# Side-chain edits in a nanobody against a Neisseriaceae phage-associated protein

The target is a phage-associated protein from Neisseriaceae, and the sequence used here may represent just one domain of it.

Target sequence: MMDKNQLEQEFHKAMLNIYQEALNLPQPYKATRFLQIVNEFGGKEAADKLLSTGEKKTQTGFTELILSGGGVHALKYSMEYLVLQKPWCDLFTEEQLAVARKRLERVGFVSPK

Starting nanobody: EVQLVESGGGVVQPGGSLRLSCAASGFTSDRDYMYWYRQAAGIERELIASIDDDGNTYYADSVKGRFTISRDNSENTMYLQMNSLRAEDTGLYYCVKLEIDKDDDDEDYTDLHWGQGTLVTVSS

Predicted structure:
């Protein structure tokens, strides 16, 4: 079992990976603000900041991913989906995970199988 | 005010075809996406296909090559052409519209609207 510091370091890499996956979409999305926050604060603190605004108001990067990715299926590369996955969900509170889940549900996202 | 009305569902034999329609009214958003979802009894809703306001499309692997989504913006109508139907395509098909209103701040607003569904039954 990774300790918390190792888990946060791996989560930072995972956050950078979804940035890169968004660039590889058929209509590439360059999430400049997302990358800046992740680089400045690290992945964990960046996710904490992005989850602080509640479920009804969504970050511009979230809706731009939908628009540039050609639909809600592109949200498989969102921070909201990432934080819900193991082992990353262990870094977050139930309140934070509920925000992520509700944001995804509000736009009709269904987890890929 | 805001309405999504599906039609075109029915009973069809395996291998058959159906065309679903969804008439939309009362929407005024900046950008939108329209979807077809389906739900078989006891199963979570499944995203089948989507189309944006520029005509870009997405299809779930389960329907690629058999289903075609389209929209006619002059009629505010979306269609789903379903060919080579199989028993596993049976379910309630929902027309869904996601509205996105851009805010100049860092936050945007989204709103999701569901139709009542139209039933498709594929049986011999």
């Amino acid at each position: 079992m990774m300790d918390k510091n190792q888990l946060e370091q791996e989560f930072h890499k995972a956050m950078l990976n979804i940035y890169q996956e968004a660039l590889n979409l058929p209509q590439p999305y360059k999430a400049t603000r997302f990358l800046q926050i992740v680089n400045e604060f690290g992945g964990k603190e960046a996710a904490d900041k992005l989850l602080s605004t509640g479920e009804k108001k969504t970050q511009t990067g979230f809706t731009e991913l939908i628009l540039s990715g050609g639909g809600v299926h592109a949200l498989k590369y969102s921070m909201e989906y990432l934080v819900l996955q193991k082992p990353w969900c262990d870094l977050f509170t139930e309140e934070q995970l509920a925000v992520a889940r509700k944001r995804l549900e509000r736009v009709g996202f269904v987890s890929p199988k | 005010e805001v309405q999504l009305v599906e039609s075109g569902g029915g009973v069809v034999q395996p291998g058959g075809s159906l065309r679903l329609s969804c008439a939309a009214s009362g929407f005024t958003s900046d950008r939108d996406y329209m979807y077809w979802y389906r739900q078989a009894a006891g199963i979570e809703r499944e995203l089948i296909a989507s189309i944006d306001d520029d005509g870009n499309t997405y299809y779930a692997d389960s329907v690629k090559g058999r289903f075609t989504i389209s929209r006619d913006n002059s009629e505010n109508t979306m269609y789903l052409q379903m060919n080579s139907l199989r028993a596993e395509d049976t379910g309630l098909y929902y027309c869904v519209k996601l509205e996105i209103d851009k805010d100049d701040d860092d936050e945007d607003y989204t709103d999701l609207h569901w139709g009542q569904g139209t039933l498709v039954t594929v049986s011999s």

Numbering runs sequentially along each chain and follows no antibody scheme. The site combines helical target residues, including Thr60, Thr63, Glu64, Ile66, Leu67, Val72, His73, Arg106 and Val107, with loop residues such as Lys57, Gly70, Gly71 and Gly108.

In the starting nanobody, CDR1 residues Tyr33 and Tyr35 meet the target between Ile66 and Val72. Tyr58 of CDR2 rests on target His73, and framework Tyr37 hydrogen-bonds to the backbone of target Gly108. The long CDR3 supplies the remaining contacts, a mixture of nonpolar packing, hydrogen bonds and salt bridges.

Every structure and binding outcome here comes from computation, with no experimental measurement behind it. Each variant is made from the incumbent, the best design so far, and judged against it.

## Tyr35→Ile/Asp108→Leu

With Tyr35→Ile/Asp108→Leu, predicted binding is reduced. In the incumbent, Tyr35 lies against target Val72, while Asp108 in CDR3 hydrogen-bonds to target Thr63 and pairs its backbone with that of target Thr58. The variant has no reliable bound model, so the cost could come from losing the ring, the carboxylate or both.

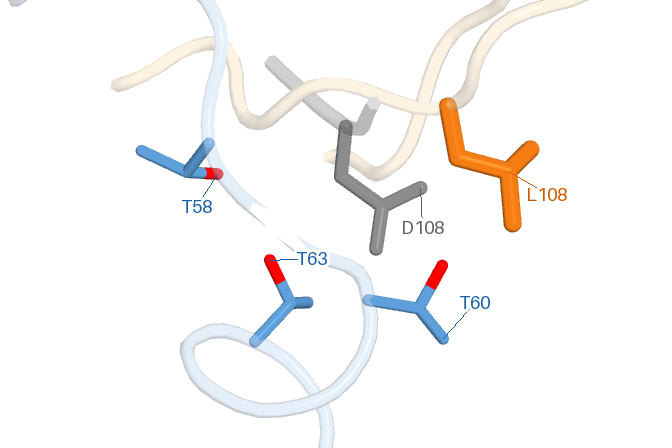
Asp108→Leu, with the old side chain in gray, the new one in orange, and target Thr58, Thr60 and Thr63 in blue. Dashes in these pictures mark polar contacts in a single prediction; the discussion ignores those that don't recur across predictions.

## Leu98→Ile/Ile100→Tyr

The CDR3 variant Leu98→Ile/Ile100→Tyr underperforms in silico. Binder Leu98 normally sits on target Ile66 and Val107, and binder Ile100 on target Thr63 and Leu67. Moving a branch point and adding a ring may spoil that fit, although the variant's placement is too uncertain to tell.

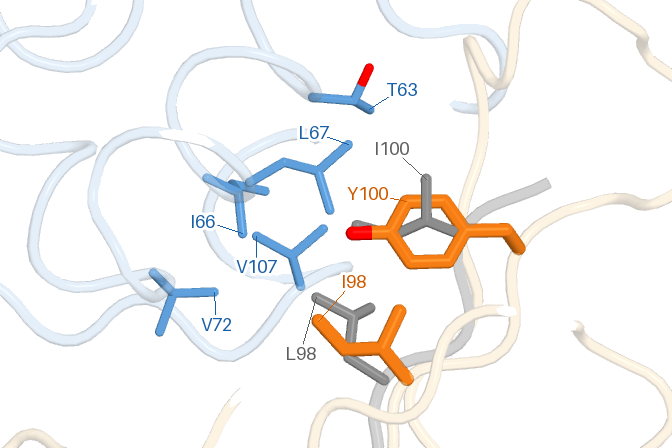
Leu98→Ile/Ile100→Tyr overlaid on the incumbent's pose, with target Thr63, Ile66, Leu67 and Val107.

## Tyr33→Glu

Predicted affinity decreases with Tyr33→Glu. The tyrosine covers target Ile66, Leu67, Gly70 and Gly71 and hydrogen-bonds to the backbone of Ile66 and Leu67. Glutamate yields no dependable pose, plausibly because it brings a charge to a largely nonpolar surface and lacks a broad face to cover it.

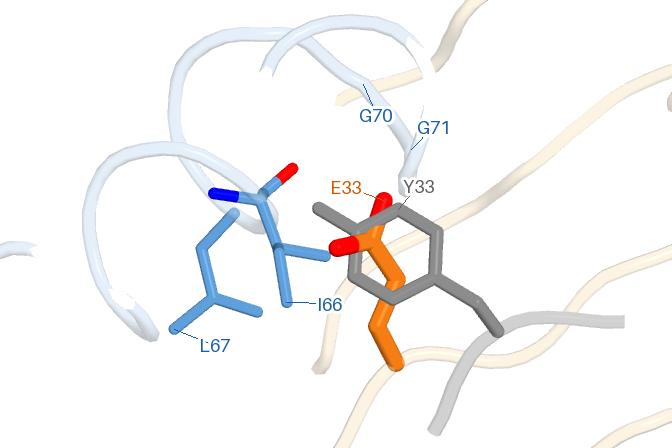
Tyr33→Glu beside target Ile66, Leu67, Gly70 and Gly71.

## Asp108→Ser/Tyr109→Trp

The predicted effect of Asp108→Ser/Tyr109→Trp is negative. Serine may be too small to reproduce the aspartate's contact with target Thr63, while binder Tyr109 has no consistent target contact to lose. Without a credible model of the complex, neither CDR3 edit can be singled out.

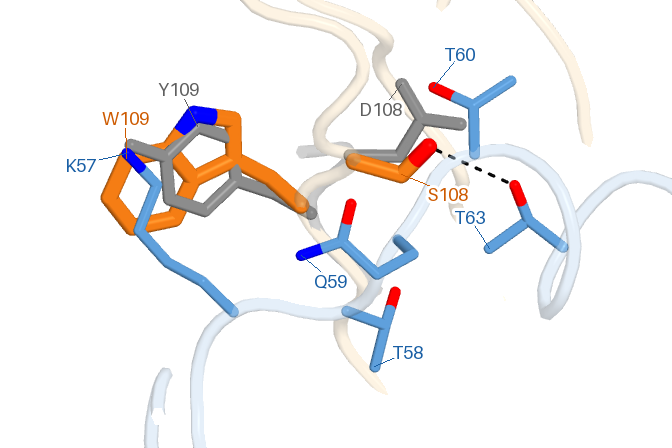
Asp108→Ser/Tyr109→Trp near target Lys57, Thr58, Gln59, Thr60 and Thr63.

## Tyr58→Leu

Under Tyr58→Leu, the modelled interface deteriorates. The CDR2 tyrosine leans on target His73, and a flat ring may suit the imidazole better than a branched aliphatic group does. Where the leucine would sit remains unresolved.

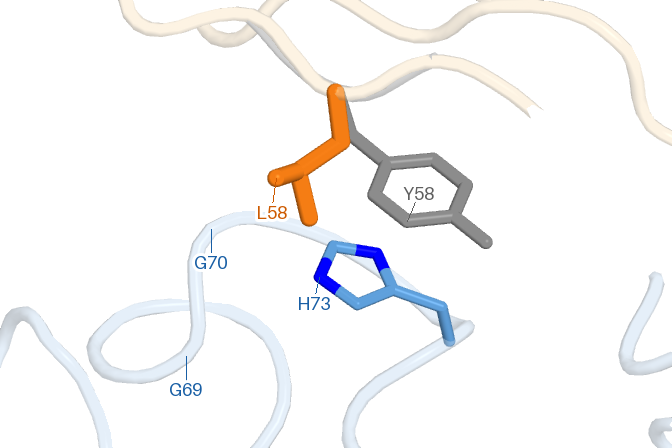
Tyr58→Leu superimposed on the incumbent's pose, with target Gly69, Gly70 and His73.

## Asp108→Leu/Leu112→Gln

Combining Asp108→Leu/Leu112→Gln reduces predicted binding. Leucine at 108 cannot offer target Thr63 a side-chain hydrogen bond, and glutamine puts a polar amide where CDR3 Leu112 meets target Arg106 and Val107. Either could matter, and the variant cannot be placed with confidence.

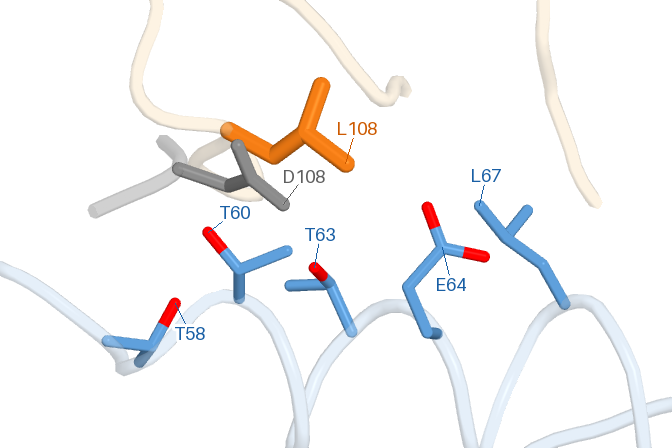
Asp108→Leu overlaid on the incumbent's pose, with target Thr58, Thr60, Thr63, Glu64 and Leu67.

## Tyr58→Leu/Glu107→Arg

For Tyr58→Leu/Glu107→Arg, predicted affinity decreases. Glu107 in CDR3 forms a salt bridge with target Lys57, so arginine could turn attraction into repulsion. However, no clear pose emerges, and Tyr58→Leu is already unfavorable alone, so the cost of the charge reversal is unknown.

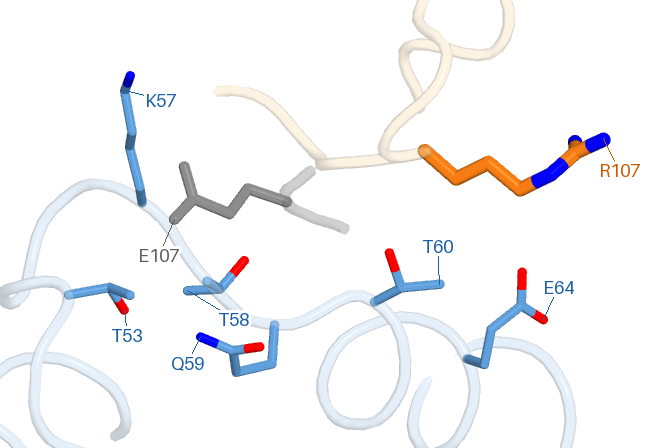
Glu107→Arg laid over the incumbent's pose, near target Lys57, Thr58, Gln59 and Thr60.

## Leu98→Phe

On its own, Leu98→Phe underperforms in silico. The edit keeps a hydrophobic group where the leucine meets target Ile66 and Val107, yet the binding geometry becomes uncertain. This suggests that size and shape matter here as well as hydrophobicity.

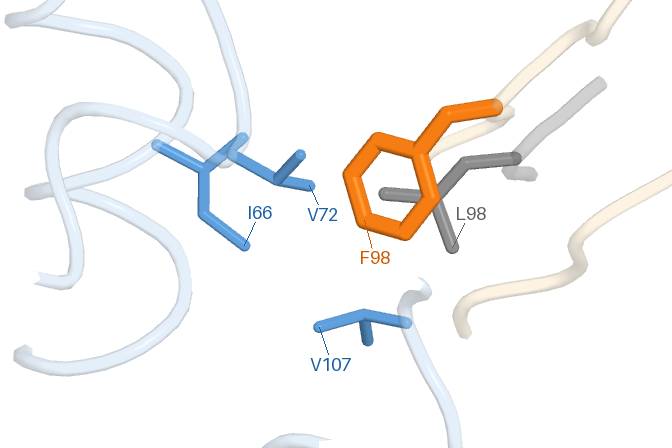
Leu98→Phe with target Ile66, Val72 and Val107.

## Leu112→Tyr

Leu112→Tyr has a negative predicted effect, leaving the starting design as the incumbent. A long, rigid phenol may fit against target Arg106 and Val107 less well than leucine, though there is no trustworthy pose in which to check.

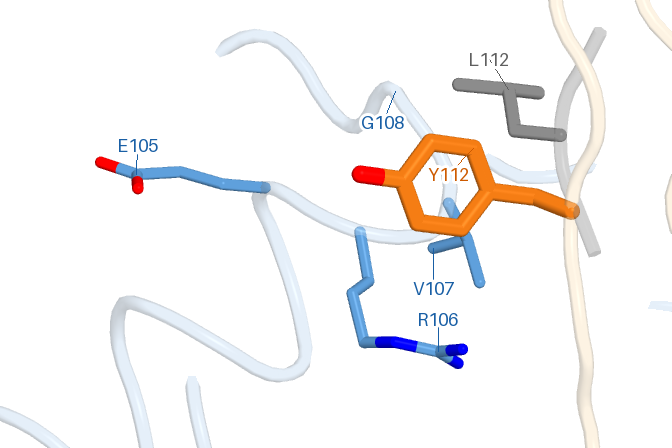
Leu112→Tyr next to target Glu105, Arg106, Val107 and Gly108.

## Tyr33→Phe

With Tyr33→Phe, predicted binding is greatly improved, and this variant becomes the incumbent. The ring still covers target Ile66, Leu67, Gly70 and Gly71, but the hydrogen bonds to the target backbone disappear with the hydroxyl. Nearby, binder Tyr35 gains a hydrogen bond to the backbone of target Val72.

A hydroxyl at an interface must shed water, and its new bonds do not always repay that cost. One reading is that the ring does the useful work here and settles better without its polar tip.

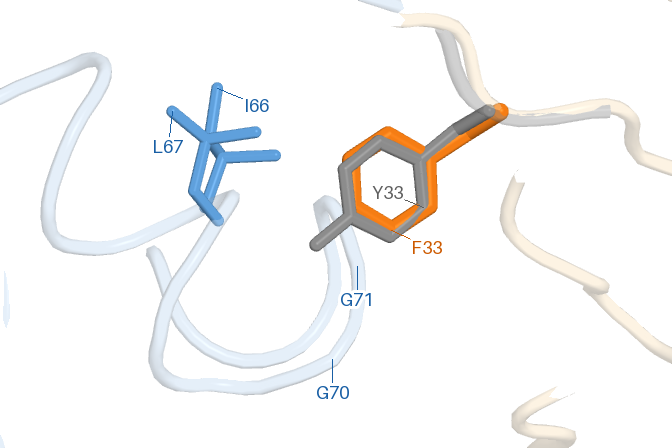
Tyr33→Phe beside target Ile66, Leu67, Gly70 and Gly71.

## Leu112→Tyr on the Phe33 background

When Leu112→Tyr is made alongside Phe33, predicted affinity decreases sharply. The incumbent's Leu112 now touches target Gly108 as well as Arg106 and Val107, whereas the tyrosine variant again lacks a well-defined pose. The preference for leucine holds on both backgrounds.

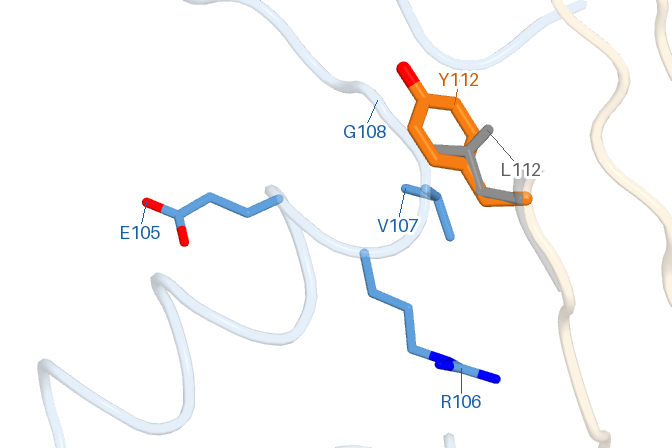
Leu112→Tyr with the target segment from Glu105 to Gly108.

## Leu112→Lys

The predicted effect of Leu112→Lys is strongly negative. Lysine replaces a compact nonpolar contact with a positive charge near target Arg106, and no convincing complex results. Repulsion may contribute, but neutral tyrosine also fares badly, so loss of leucine's fit is the more general explanation.

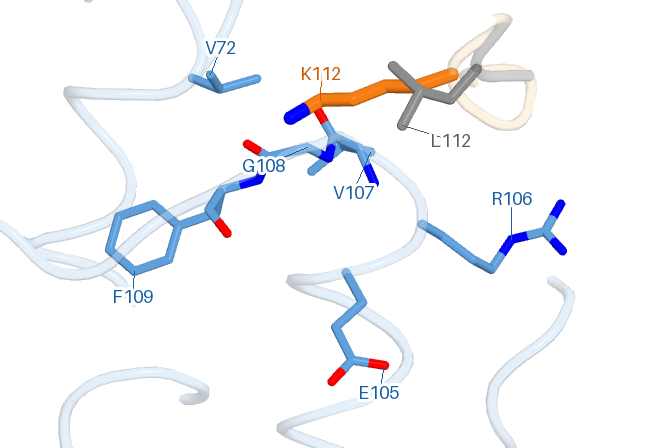
Leu112→Lys superimposed on the incumbent's pose, near target Glu105, Arg106, Val107 and Gly108.

## Leu98→Trp

Leu98→Trp underperforms by a wide margin in silico. The variant has no reliable placement, but the result echoes phenylalanine at this position. The space that leucine fills against target Ile66 and Val107 probably accommodates large rings poorly.

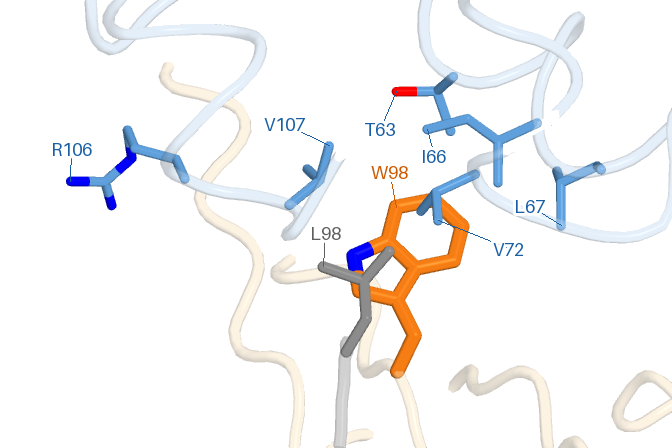
Leu98→Trp among target Thr63, Ile66, Leu67, Val72, Arg106 and Val107.

## Asp106→Gly/Asp108→Tyr

The CDR3 variant Asp106→Gly/Asp108→Tyr outperforms the incumbent in silico, and both edits are carried forward with Phe33. Where Asp108 contacts only target Thr63 in the Phe33 design, Tyr108 spreads over target Thr60, Thr63, Glu64 and Leu67 and hydrogen-bonds to Glu64.

Some polar contacts are given up. The backbone hydrogen bond from binder position 106 to target Thr60 goes, leaving the glycine without a lasting partner. Binder Lys102 loses its salt bridge to target Glu64, and binder Tyr35 its hydrogen bond to target Val72. The tyrosine's broader packing plausibly outweighs these losses, but its contribution cannot be separated from that of the glycine, which removes a charge and may relax the loop.

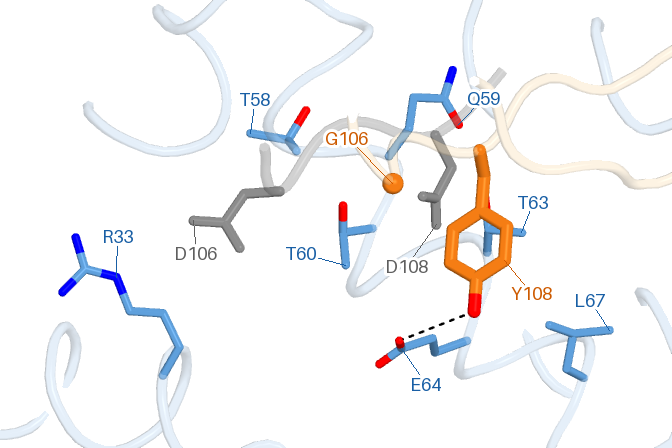
Asp106→Gly/Asp108→Tyr with target Thr60, Thr63, Glu64 and Leu67.

## Asp30→Gly/Asp54→Asn

Predicted affinity increases with Asp30→Gly/Asp54→Asn, so both edits join the incumbent. Neither position, in CDR1 and CDR2 respectively, holds a persistent target contact before or after. Elsewhere, binder Asn56 now meets target Gln27, and binder Ile100 extends to target Ile66. Direct contacts at the edited sites do not explain the gain, which may reflect altered loop shape or reduced negative charge.

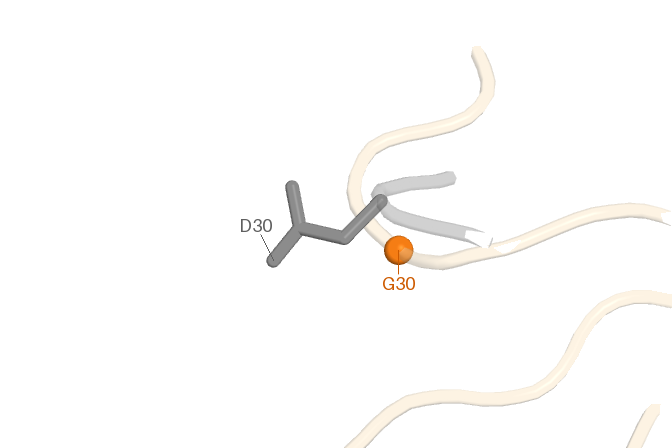
Asp30→Gly, with no target residue near enough to be drawn.

## Leu98→Phe/Ile100→Trp

The modelled interface deteriorates markedly with Leu98→Phe/Ile100→Trp. Phe98 still reaches target Ile66 and Val107, but Trp100 keeps only target Leu67, giving up Thr63 and Ile66. Binder Arg31, Asn56 and Thr110 also lose their respective contacts with target Leu67, Gln27 and Val107. The pattern suggests that extra bulk in CDR3 holds neighboring parts of the binder off the surface, and both edits may contribute.

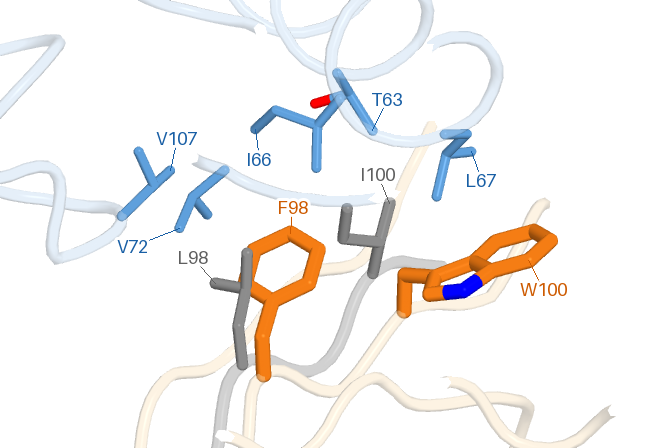
Leu98→Phe/Ile100→Trp against target Thr63, Ile66, Leu67, Val72 and Val107.

## Phe33→Thr

Phe33→Thr greatly reduces predicted binding. A small, partly polar side chain is unlikely to span target Ile66, Leu67, Gly70 and Gly71 as the ring does, and the bound orientation becomes uncertain. Taken with glutamate and tyrosine, this points to a preference for a broad, wholly nonpolar group.

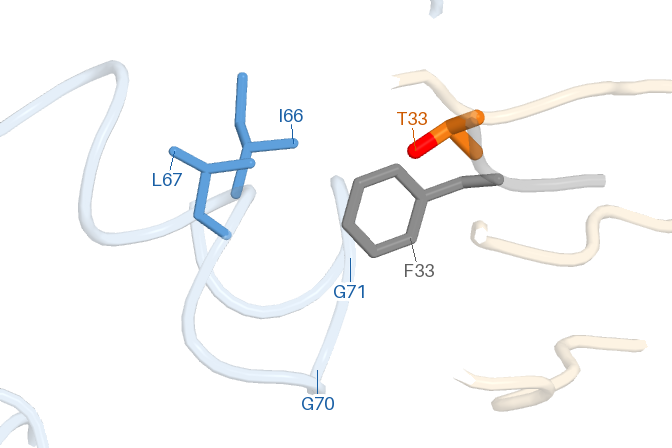
Phe33→Thr beside target Ile66, Leu67, Gly70 and Gly71.

## Arg31→Leu/Leu98→Phe

For Arg31→Leu/Leu98→Phe, the predicted effect is strongly negative. In the incumbent, Arg31 of CDR1 rests on target Leu67, and Leu98 on target Ile66 and Val107. The variant's contacts cannot be assigned reliably. Because Leu98→Phe is unfavorable by itself on the starting design, the result says little about position 31.

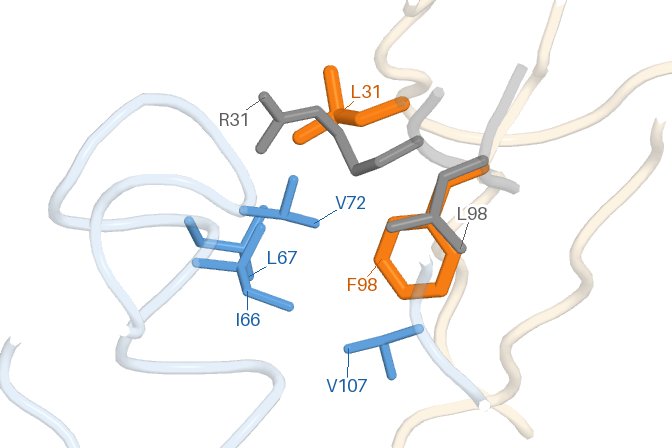
Arg31→Leu/Leu98→Phe with target Ile66, Leu67, Val72 and Val107.

## Tyr58→Asn/Tyr108→Asn

With Tyr58→Asn/Tyr108→Asn, predicted affinity decreases steeply. Asn58 stays in touch with target His73. Asn108 lies against target Thr63 and hydrogen-bonds to it, much as the original aspartate does, but no longer reaches target Thr60, Glu64 or Leu67. Binder Ile100 also loses target Thr63. Reduced coverage of this helix is a likely cause, though removing the ring at 58 may add to it.

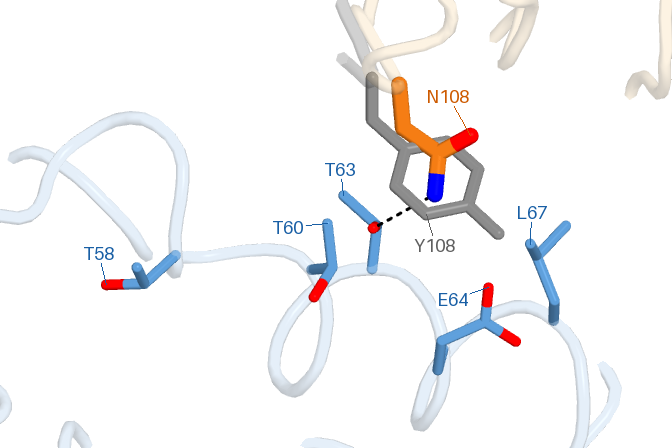
Tyr108→Asn near target Thr58, Thr60, Thr63, Glu64 and Leu67.

## The final design and what the predictions favor

The best design of the series carries Asp30→Gly/Tyr33→Phe/Asp54→Asn/Asp106→Gly/Asp108→Tyr. It far outperforms the starting nanobody in silico, and its interface is modelled with confidence.

Final nanobody: EVQLVESGGGVVQPGGSLRLSCAASGFTSGRDFMYWYRQAAGIERELIASIDDNGNTYYADSVKGRFTISRDNSENTMYLQMNSLRAEDTGLYYCVKLEIDKDDDGEYYTDLHWGQGTLVTVSS

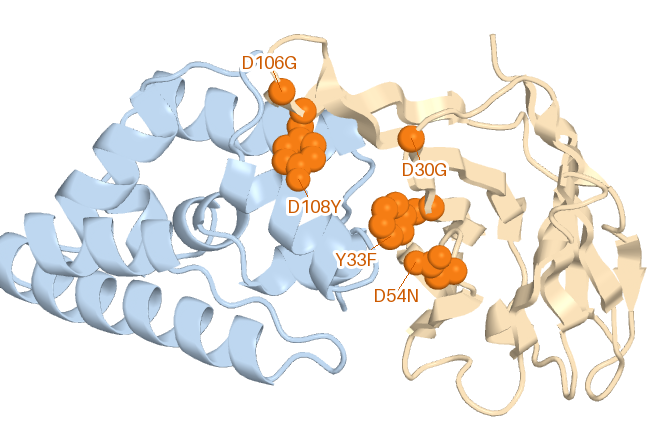
The whole final complex, with the target in pale blue, the binder in pale orange and the side chains that differ from the start as orange spheres.

The predictions favor a binder that covers target Ile66, Leu67 and Val107 with nonpolar side chains of closely matched size. Phenylalanine at binder position 33 is the best-supported choice, ahead of tyrosine, threonine and glutamate. Leucine is preferred to every alternative tried at 98 and 112. Isoleucine appears to suit 100, although that position is only ever edited together with 98.

Around this core, the models favor tyrosine at 58 against target His73 and, on evidence from paired edits, tyrosine at 108 lying along the target helix and hydrogen-bonding to Glu64. Binder Arg31, Tyr35, Tyr37, Leu47, Asn56 and Thr110 complete the interface, but none is tested alone. Neutral replacements for the aspartates at binder positions 30, 54 and 106 accompany predicted gains, with their separate roles unresolved.

The predictions argue against aromatic bulk at 98 and probably at 100, a small or charged polar residue at 33, and tyrosine or lysine at 112. They also caution against preserving every hydrogen bond and salt bridge for its own sake, since on this target a design can give some up and still improve in predicted binding when its packing is kept or extended.